Q: The target is a polyketide cyclase from Micromonosporaceae.

Target sequence: MIHPWAGHGVSWARRDTYRSDVTQPRAESSMHAEALIAASPQQVYTHLVDVARWPDWVPGVRATRVPGGIRLGAEFEVEMYGARLEAVVTEYEPDTRFGWIGSSVDLSIYQAWILVPVAPGTHVIAKKVERELTTVLMRNSPAEEIYYAHQDTLLRLKQRAEGVAPSA

Starting nanobody, numbered sequentially: EVQLVESGGGLVQPGRSLTLSCAASGFPVKINIMGWYRQAPGKQRELVAAILVGNAIYADSVKGRFTISRDNAKNSIYLQMNSLRPEDTALYYCARDTYDDDPDEFDYWGQGTQVTVSS

Predicted structure:
Amino acid sequence: MIHPWAGHGVSWARRDTYRSDVTQPRAESSMHAEALIAASPQQVYTHLVDVARWPDWVPGVRATRVPGGIRLGAEFEVEMYGARLEAVVTEYEPDTRFGWIGSSVDLSIYQAWILVPVAPGTHVIAKKVERELTTVLMRNSPAEEIYYAHQDTLLRLKQRAEGVAPSA
Amino acid sequence: EVQLVESGGGLVQPGRSLTLSCAASGFPVKINIMGWYRQAPGKQRELVAAILVGNAIYADSVKGRFTISRDNAKNSIYLQMNSLRPEDTALYYCARDTYDDDPDEFDYWGQGTQVTVSS
């Protein structure tokens, strides 16, 4: 069965877990999203890795600081969800893969993107994992807000790569 | 091939110190979450400390006594354990923490180094 692409839609799933092989509570949310984007992998990738511009289009990102070029091992800062994260690029394959990890004292985030060419466009697979570095009871961000922000990010990437202005 | 090799464990009296080392190969520690876990007999493994970019976290039971550090040039992480207590007795593992919540996916673990704290 070939997965039917519903035009401009984004499909995605969420799973919240505790790691069962440890006794220390460490809440973790894993979110997957997929979309078909009517743009080449290069066009999609260019927008995705332009970290300096994320505040313009990525929901929840207020600011970034990118002192050098984006490449494997590059360090940057991102302010998102009320936290300042120190980040490093962990996966970098032009037009194919981009991934990073970031942390503050309370939170770590992993986000990764896989781009697969599907003529005439790109199948984008996005994964995000959040882990509280303190107890889950101290995190006051609603899981629903983060959930919708991840879904909206992939939609915003699609709109940006296809040349469509974000809807109001 | 990913390998993690722990060393530095031993038998020590309460109140003494030990430094554990973990040499990693097959991947750079700089761009990974690295951590120390421990498992006492009859208990599940627990996180002791983890290091990511410029941040470190610690289990409540070891805060102020243990310090995780990283040497990117030697591709290694360390755990300085001060003021050791009998309850710190455990097999200590170095691990590369993956962002995979599937129980069939690998966290990469070393073989462990035993720390025994007793009078």

A: None of these binders has been made or tested; all structures and outcomes are computed predictions.

Q: The first variant has I57->N and T98->D. Binder I57 in CDR2 touches target L133, and the backbone of T98 in CDR3 hydrogen-bonds to target R131. Does the modelled complex tighten or loosen?

A: Neither; it is about unchanged, and the starting design remains the current lead. Both contacts survive, the second plausibly because it uses the backbone.

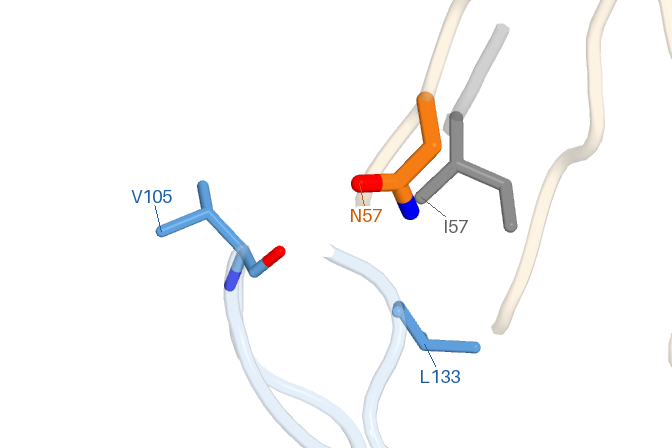
I57->N beside target V105 and L133, with the old side chain gray, the new one orange and target residues blue. Throughout, dashed lines are the polar contacts of just the one model drawn; the description keeps to bonds found in a majority of the models.

Q: Next come I31->M, G54->S and Y99->F. In CDR1, I31 touches target L72 and T90; G54 grazes target E86; Y99 lies against target I101, Y110, V129 and R131, with a backbone hydrogen bond to K127. Does predicted binding improve?

A: Yes, greatly, and this becomes the current lead. M31 adds target G73, S54 hydrogen-bonds to target E86 through backbone and side chain, and F99 adds target S108 and I109 but loses the K127 bond. Any of the three could contribute.

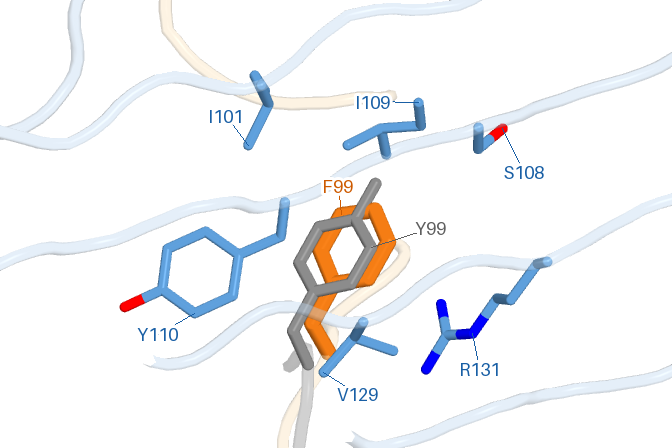
Y99->F among target I101, S108, I109, Y110, V129 and R131.

Q: Binder K30 hydrogen-bonds to the backbone of target G73, L52 covers target I101 to S103, and I57 touches target V105. What do K30->S, L52->H and I57->N mean for predicted engagement?

A: It probably weakens. H52 and N57 gain hydrogen bonds to target S103 and V105, but S30 loses its hold. The new bonds may not repay the cost of taking polar groups out of water.

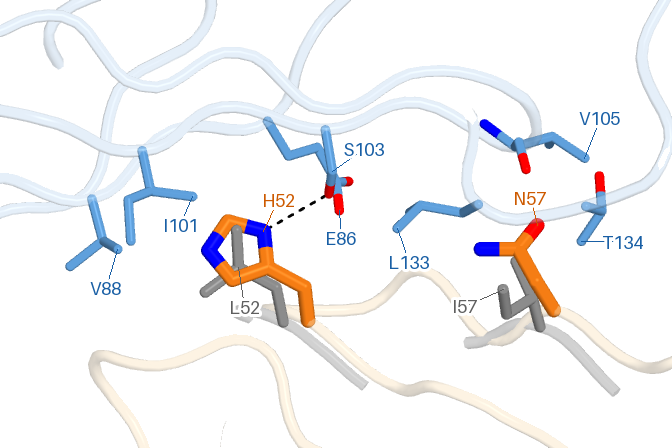
L52->H and I57->N near target I101, S103, V105 and T134.

Q: Would S54->L, F99->A and D100->G be expected to weaken binding? S54 bonds to target E86, F99 sits in the patch around target Y110, and D100 skims target R131.

A: Yes, far weaker binding is predicted. No reliable pose emerges, so lost hydrogen bonding and aromatic packing are only possible causes.

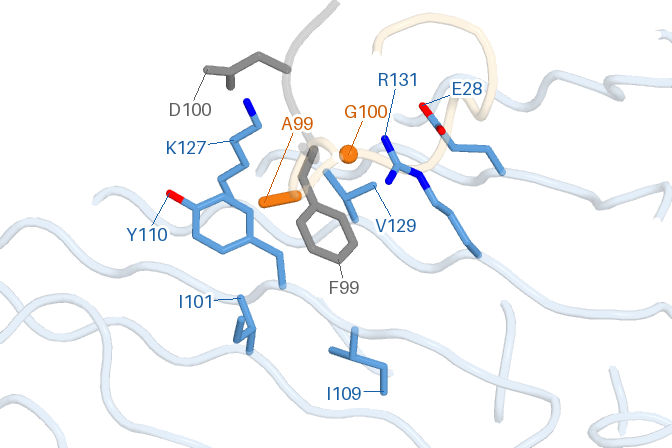
F99->A and D100->G laid onto the earlier pose, near target Y110, V129 and R131.

Q: Does F99->Y alone, changing the ring that touches target S108, I109 and Y110, tighten or loosen the modelled complex?

A: It loosens it. Y99 keeps the other packing partners but loses target S108 and I109, and new salt bridges elsewhere do not compensate. This isolates a benefit of phenylalanine, perhaps because the extra hydroxyl hinders the ring's seating.

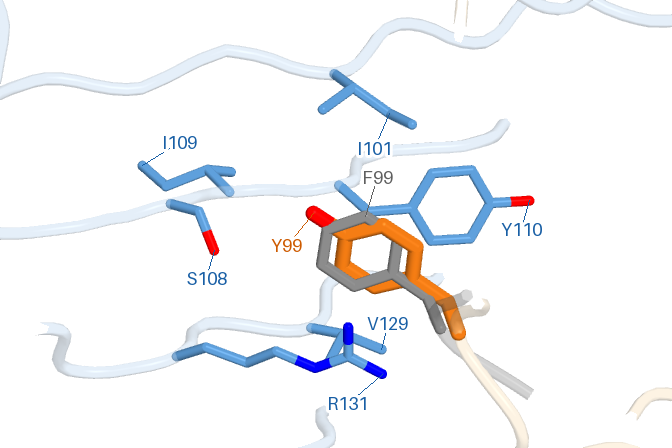
F99->Y beside target S108, I109 and Y110.

Q: Binder M31 rests on target L72, G73 and T90, L52 on target I101 to S103, and F99 on the Y110 patch. Do M31->Q, L52->K and F99->Q improve predicted binding?

A: No, they make it much worse, with no dependable pose. Turning three hydrophobic contacts polar or charged probably removes much of the drive to associate.

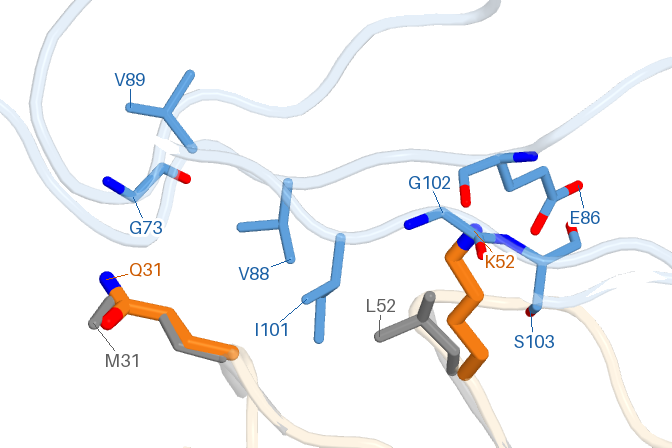
L52->K and M31->Q laid onto the earlier pose, near target G73, V88 and I101.

Q: What is the prediction for M31->W and N32->L? M31 occupies the site by target L72 and T90, while N32 only brushes target I101.

A: Weaker engagement is predicted, in a different pose. W31 now meets target W5, E75 and E86 to V88, its backbone bonding to S103, while L32 stays marginal. Tryptophan may be too bulky for the original site.

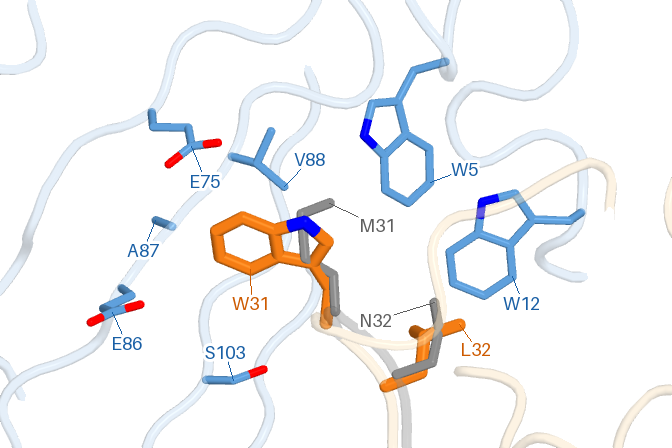
M31->W and N32->L near target W5, E75 and E86, with the old binder laid onto the new pose.

Q: Binder N55 touches target E86 and hydrogen-bonds to the backbone of target S103. Would the N55->G variant be expected to bind less well?

A: Yes, much weaker binding is expected, and the binder cannot be placed reliably. Glycine removes the side chain and may leave CDR2 too flexible.

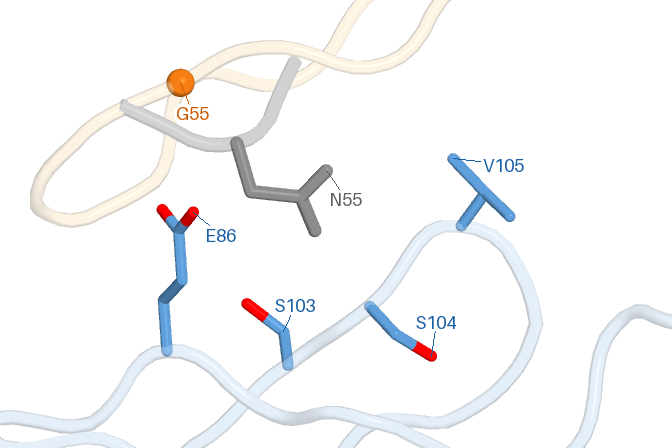
N55->G near target E86, S103, S104 and V105.

Q: Does N55->I, replacing that same partner of target E86 and S103, tighten or loosen the modelled complex?

A: It tightens it, and I55 joins the current lead. It lies against target E86, S103, S104 and V105 without the hydrogen bond. Taken with the glycine result, this suggests that filling the space matters more than the bond. Elsewhere, binder D101 gains a salt bridge to target K127, while binder K30 loses its bond.

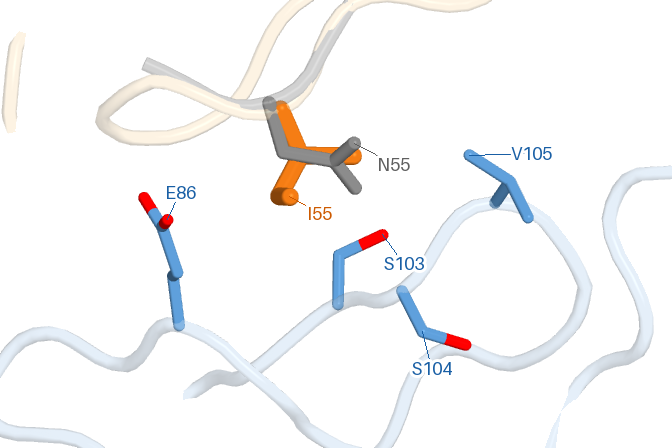
N55->I near target E86, S103, S104 and V105.

Q: Do K30->H, M31->E and D97->W improve predicted binding? K30 now grazes target G73 and V88, M31 sits by target L72, and D97 forms salt bridges with target R26 and R131.

A: No, it becomes far worse, with no trustworthy pose. Plausible causes are placing a charge against leucine and removing the acid between two arginines.

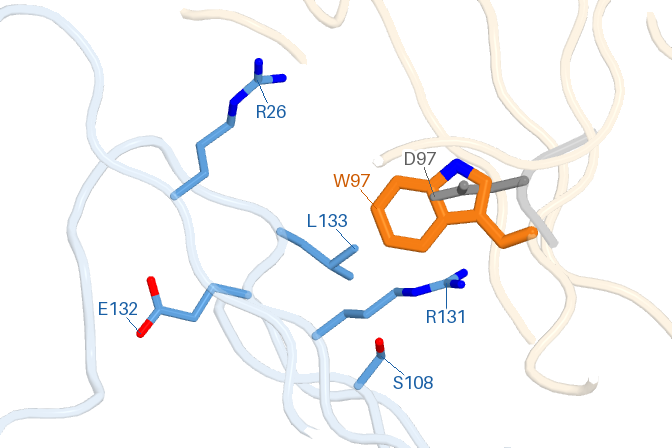
D97->W near target R26 and R131.

Q: The backbone of binder T98 bonds to target R131. What is T98->N predicted to do to engagement?

A: Probably little, so the current lead keeps threonine. N98 makes the same bond, which needs no particular side chain.

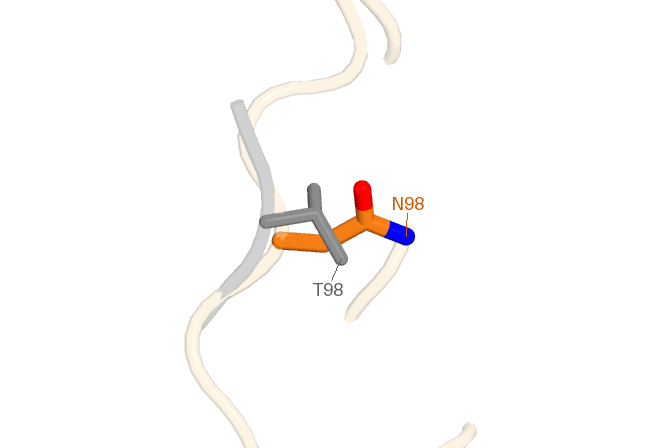
T98->N, with no target residue close enough to be drawn.

Q: Binder V53 touches target E75 and E86, D101 pairs with target K127, and P103 skims target R15. Would a variant with V53->T, D101->F and P103->T be expected to bind less well?

A: Yes, weaker binding is predicted. T53 hydrogen-bonds to target E86, F101 spreads over target A112 to I114 and I125 to K127, and T103 makes little contact. Losing the salt bridge, along with F99's contacts with target S108 and I109, may outweigh the added packing.

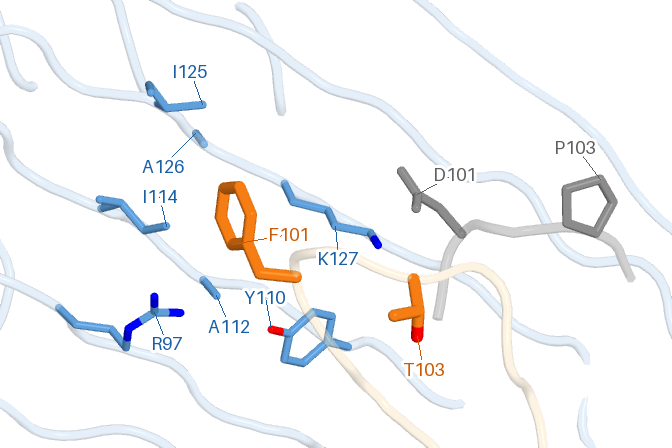
D101->F and P103->T near target A112, I114 and K127, with the old binder laid onto the new pose.

Q: M31->I and S54->G restore starting residues where the current lead meets target L72, G73, T90 and E86. Does the modelled complex tighten or loosen?

A: It loosens greatly. I31 reaches only target T90, and G54 keeps only the backbone bond to target E86. Methionine's reach, serine's hydroxyl or both appear important.

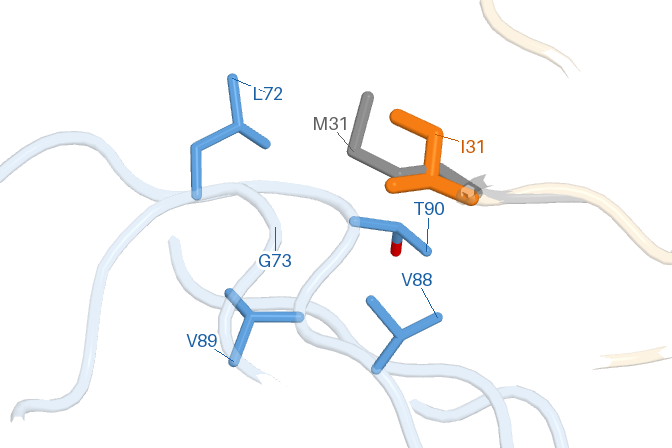
M31->I near target L72, G73 and T90.

Q: Binder D97 pairs with target R26 and R131, F99 fills the Y110 patch, and F106 touches target R19. Do D97->S, F99->V and F106->W improve predicted binding?

A: No, they make it far worse, and the pose shifts. S97 lacks the salt bridges, V99 retains only target I101 and Y110, and W106 finds no lasting partner. These losses probably add up.

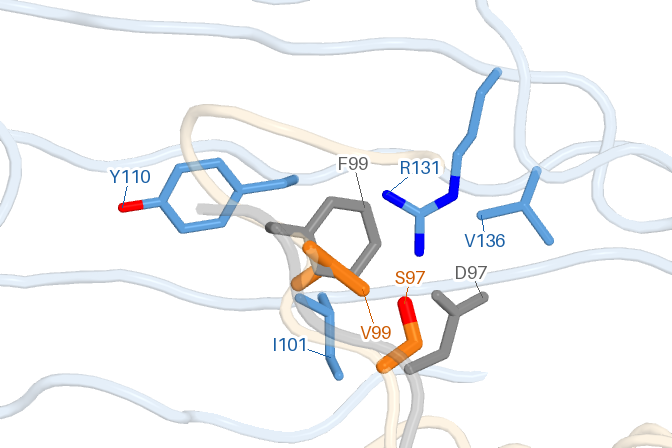
F99->V and D97->S near target I101, Y110 and R131, with the old binder laid onto the new pose.

Q: With I55 in place, F99 still touches target S108, I109 and their neighbours. What is predicted for F99->Y now?

A: Weaker engagement is expected again. The pose shifts, and Y99 hydrogen-bonds to target S108 but loses I109. Even with a partner, the hydroxyl seems to cost more than it returns.

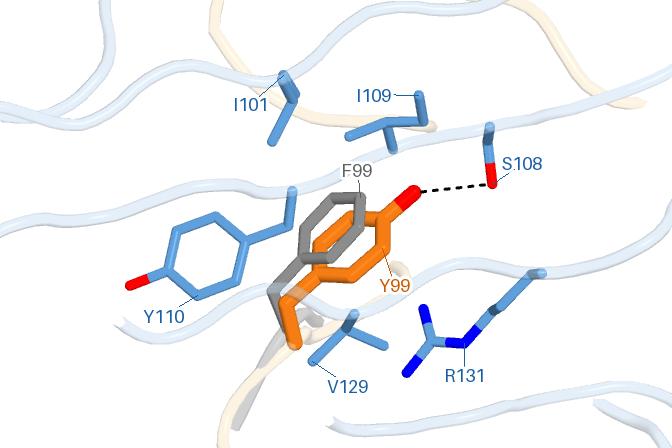
F99->Y near target S108, I109 and Y110, with the old binder laid onto the new pose.

Q: Would T98->N with D107->F be expected to weaken binding? T98 has its backbone bond to target R131, and D107 in CDR3 has no consistent contact.

A: No, better binding is expected, and both enter the current lead. F107 lies against target R19, D21 and V22, while N98 loses steady contact. Since T98->N alone is neutral, the ring's new packing on this target loop is the likelier cause.

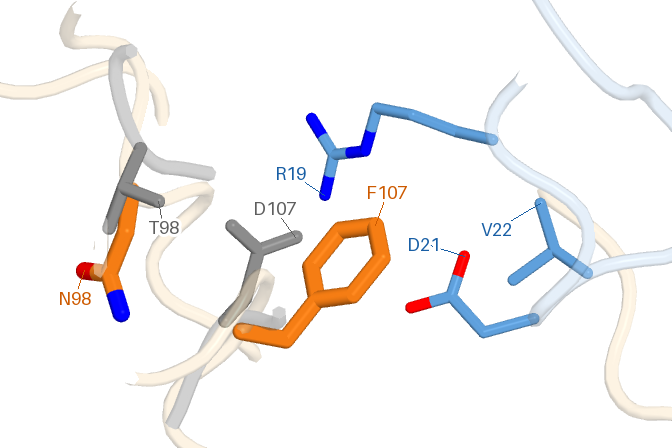
D107->F and T98->N, with target R19, D21 and V22.

Q: Binder I57 touches target V105 and L133, and F99 touches target S108 to Y110, V129 and R131. Do I57->A and F99->I tighten or loosen the modelled complex?

A: They loosen it. A57 loses target L133, while I99 keeps the ring's partners and adds target I101. The pose shifts, breaking the bonds from binder D97 and F106 to target R19, which may explain the decline, though neither substitution can be singled out.

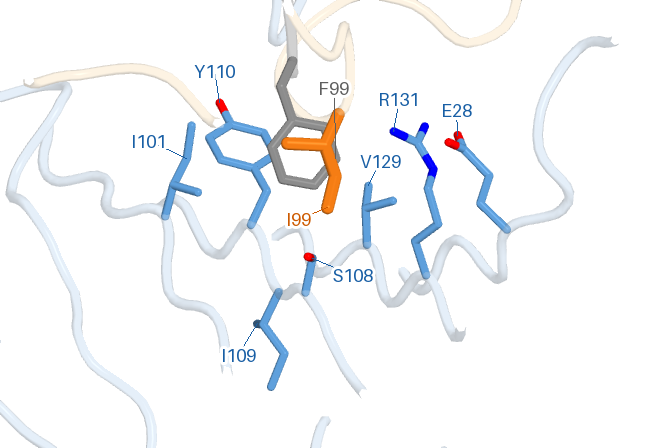
F99->I among target I101, Y110, V129 and R131.

Q: Which design is best overall?

A: The one carrying I31->M, G54->S, N55->I, T98->N, Y99->F and D107->F, which is predicted to bind far better than the start.

Its sequence: EVQLVESGGGLVQPGRSLTLSCAASGFPVKMNIMGWYRQAPGKQRELVAAILVSIAIYADSVKGRFTISRDNAKNSIYLQMNSLRPEDTALYYCARDNFDDDPDEFFYWGQGTQVTVSS

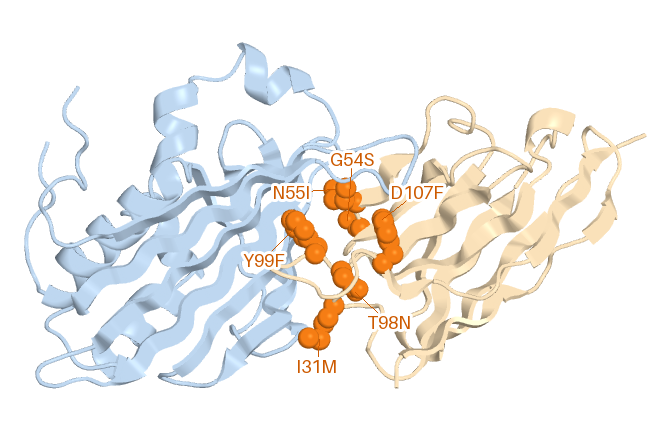
The final complex, with the target pale blue, the binder pale orange and side chains that differ from the start as orange spheres.

Q: What does this target want from a binder?

A: The predictions most directly favor phenylalanine at binder position 99, against the target strands around Y110 and V129, and isoleucine at 55, beside target S104 and V105. They probably favor phenylalanine at 107 too, on the target loop from R19 to V22.

Combined substitutions give less direct support to binder M31 by target L72, S54 bonding to target E86, and hydrophobic side chains at 52, 53 and 57. The same goes for acids at 97 and 101, facing target arginines and K127. Position 98 appears tolerant.

The predictions disfavor tyrosine at 99 and glycine at 55, as well as variants that shrink the hydrophobic contacts or make several of them polar. An added hydrogen bond or a larger side chain is no guarantee of better predicted binding when existing contacts are lost in exchange.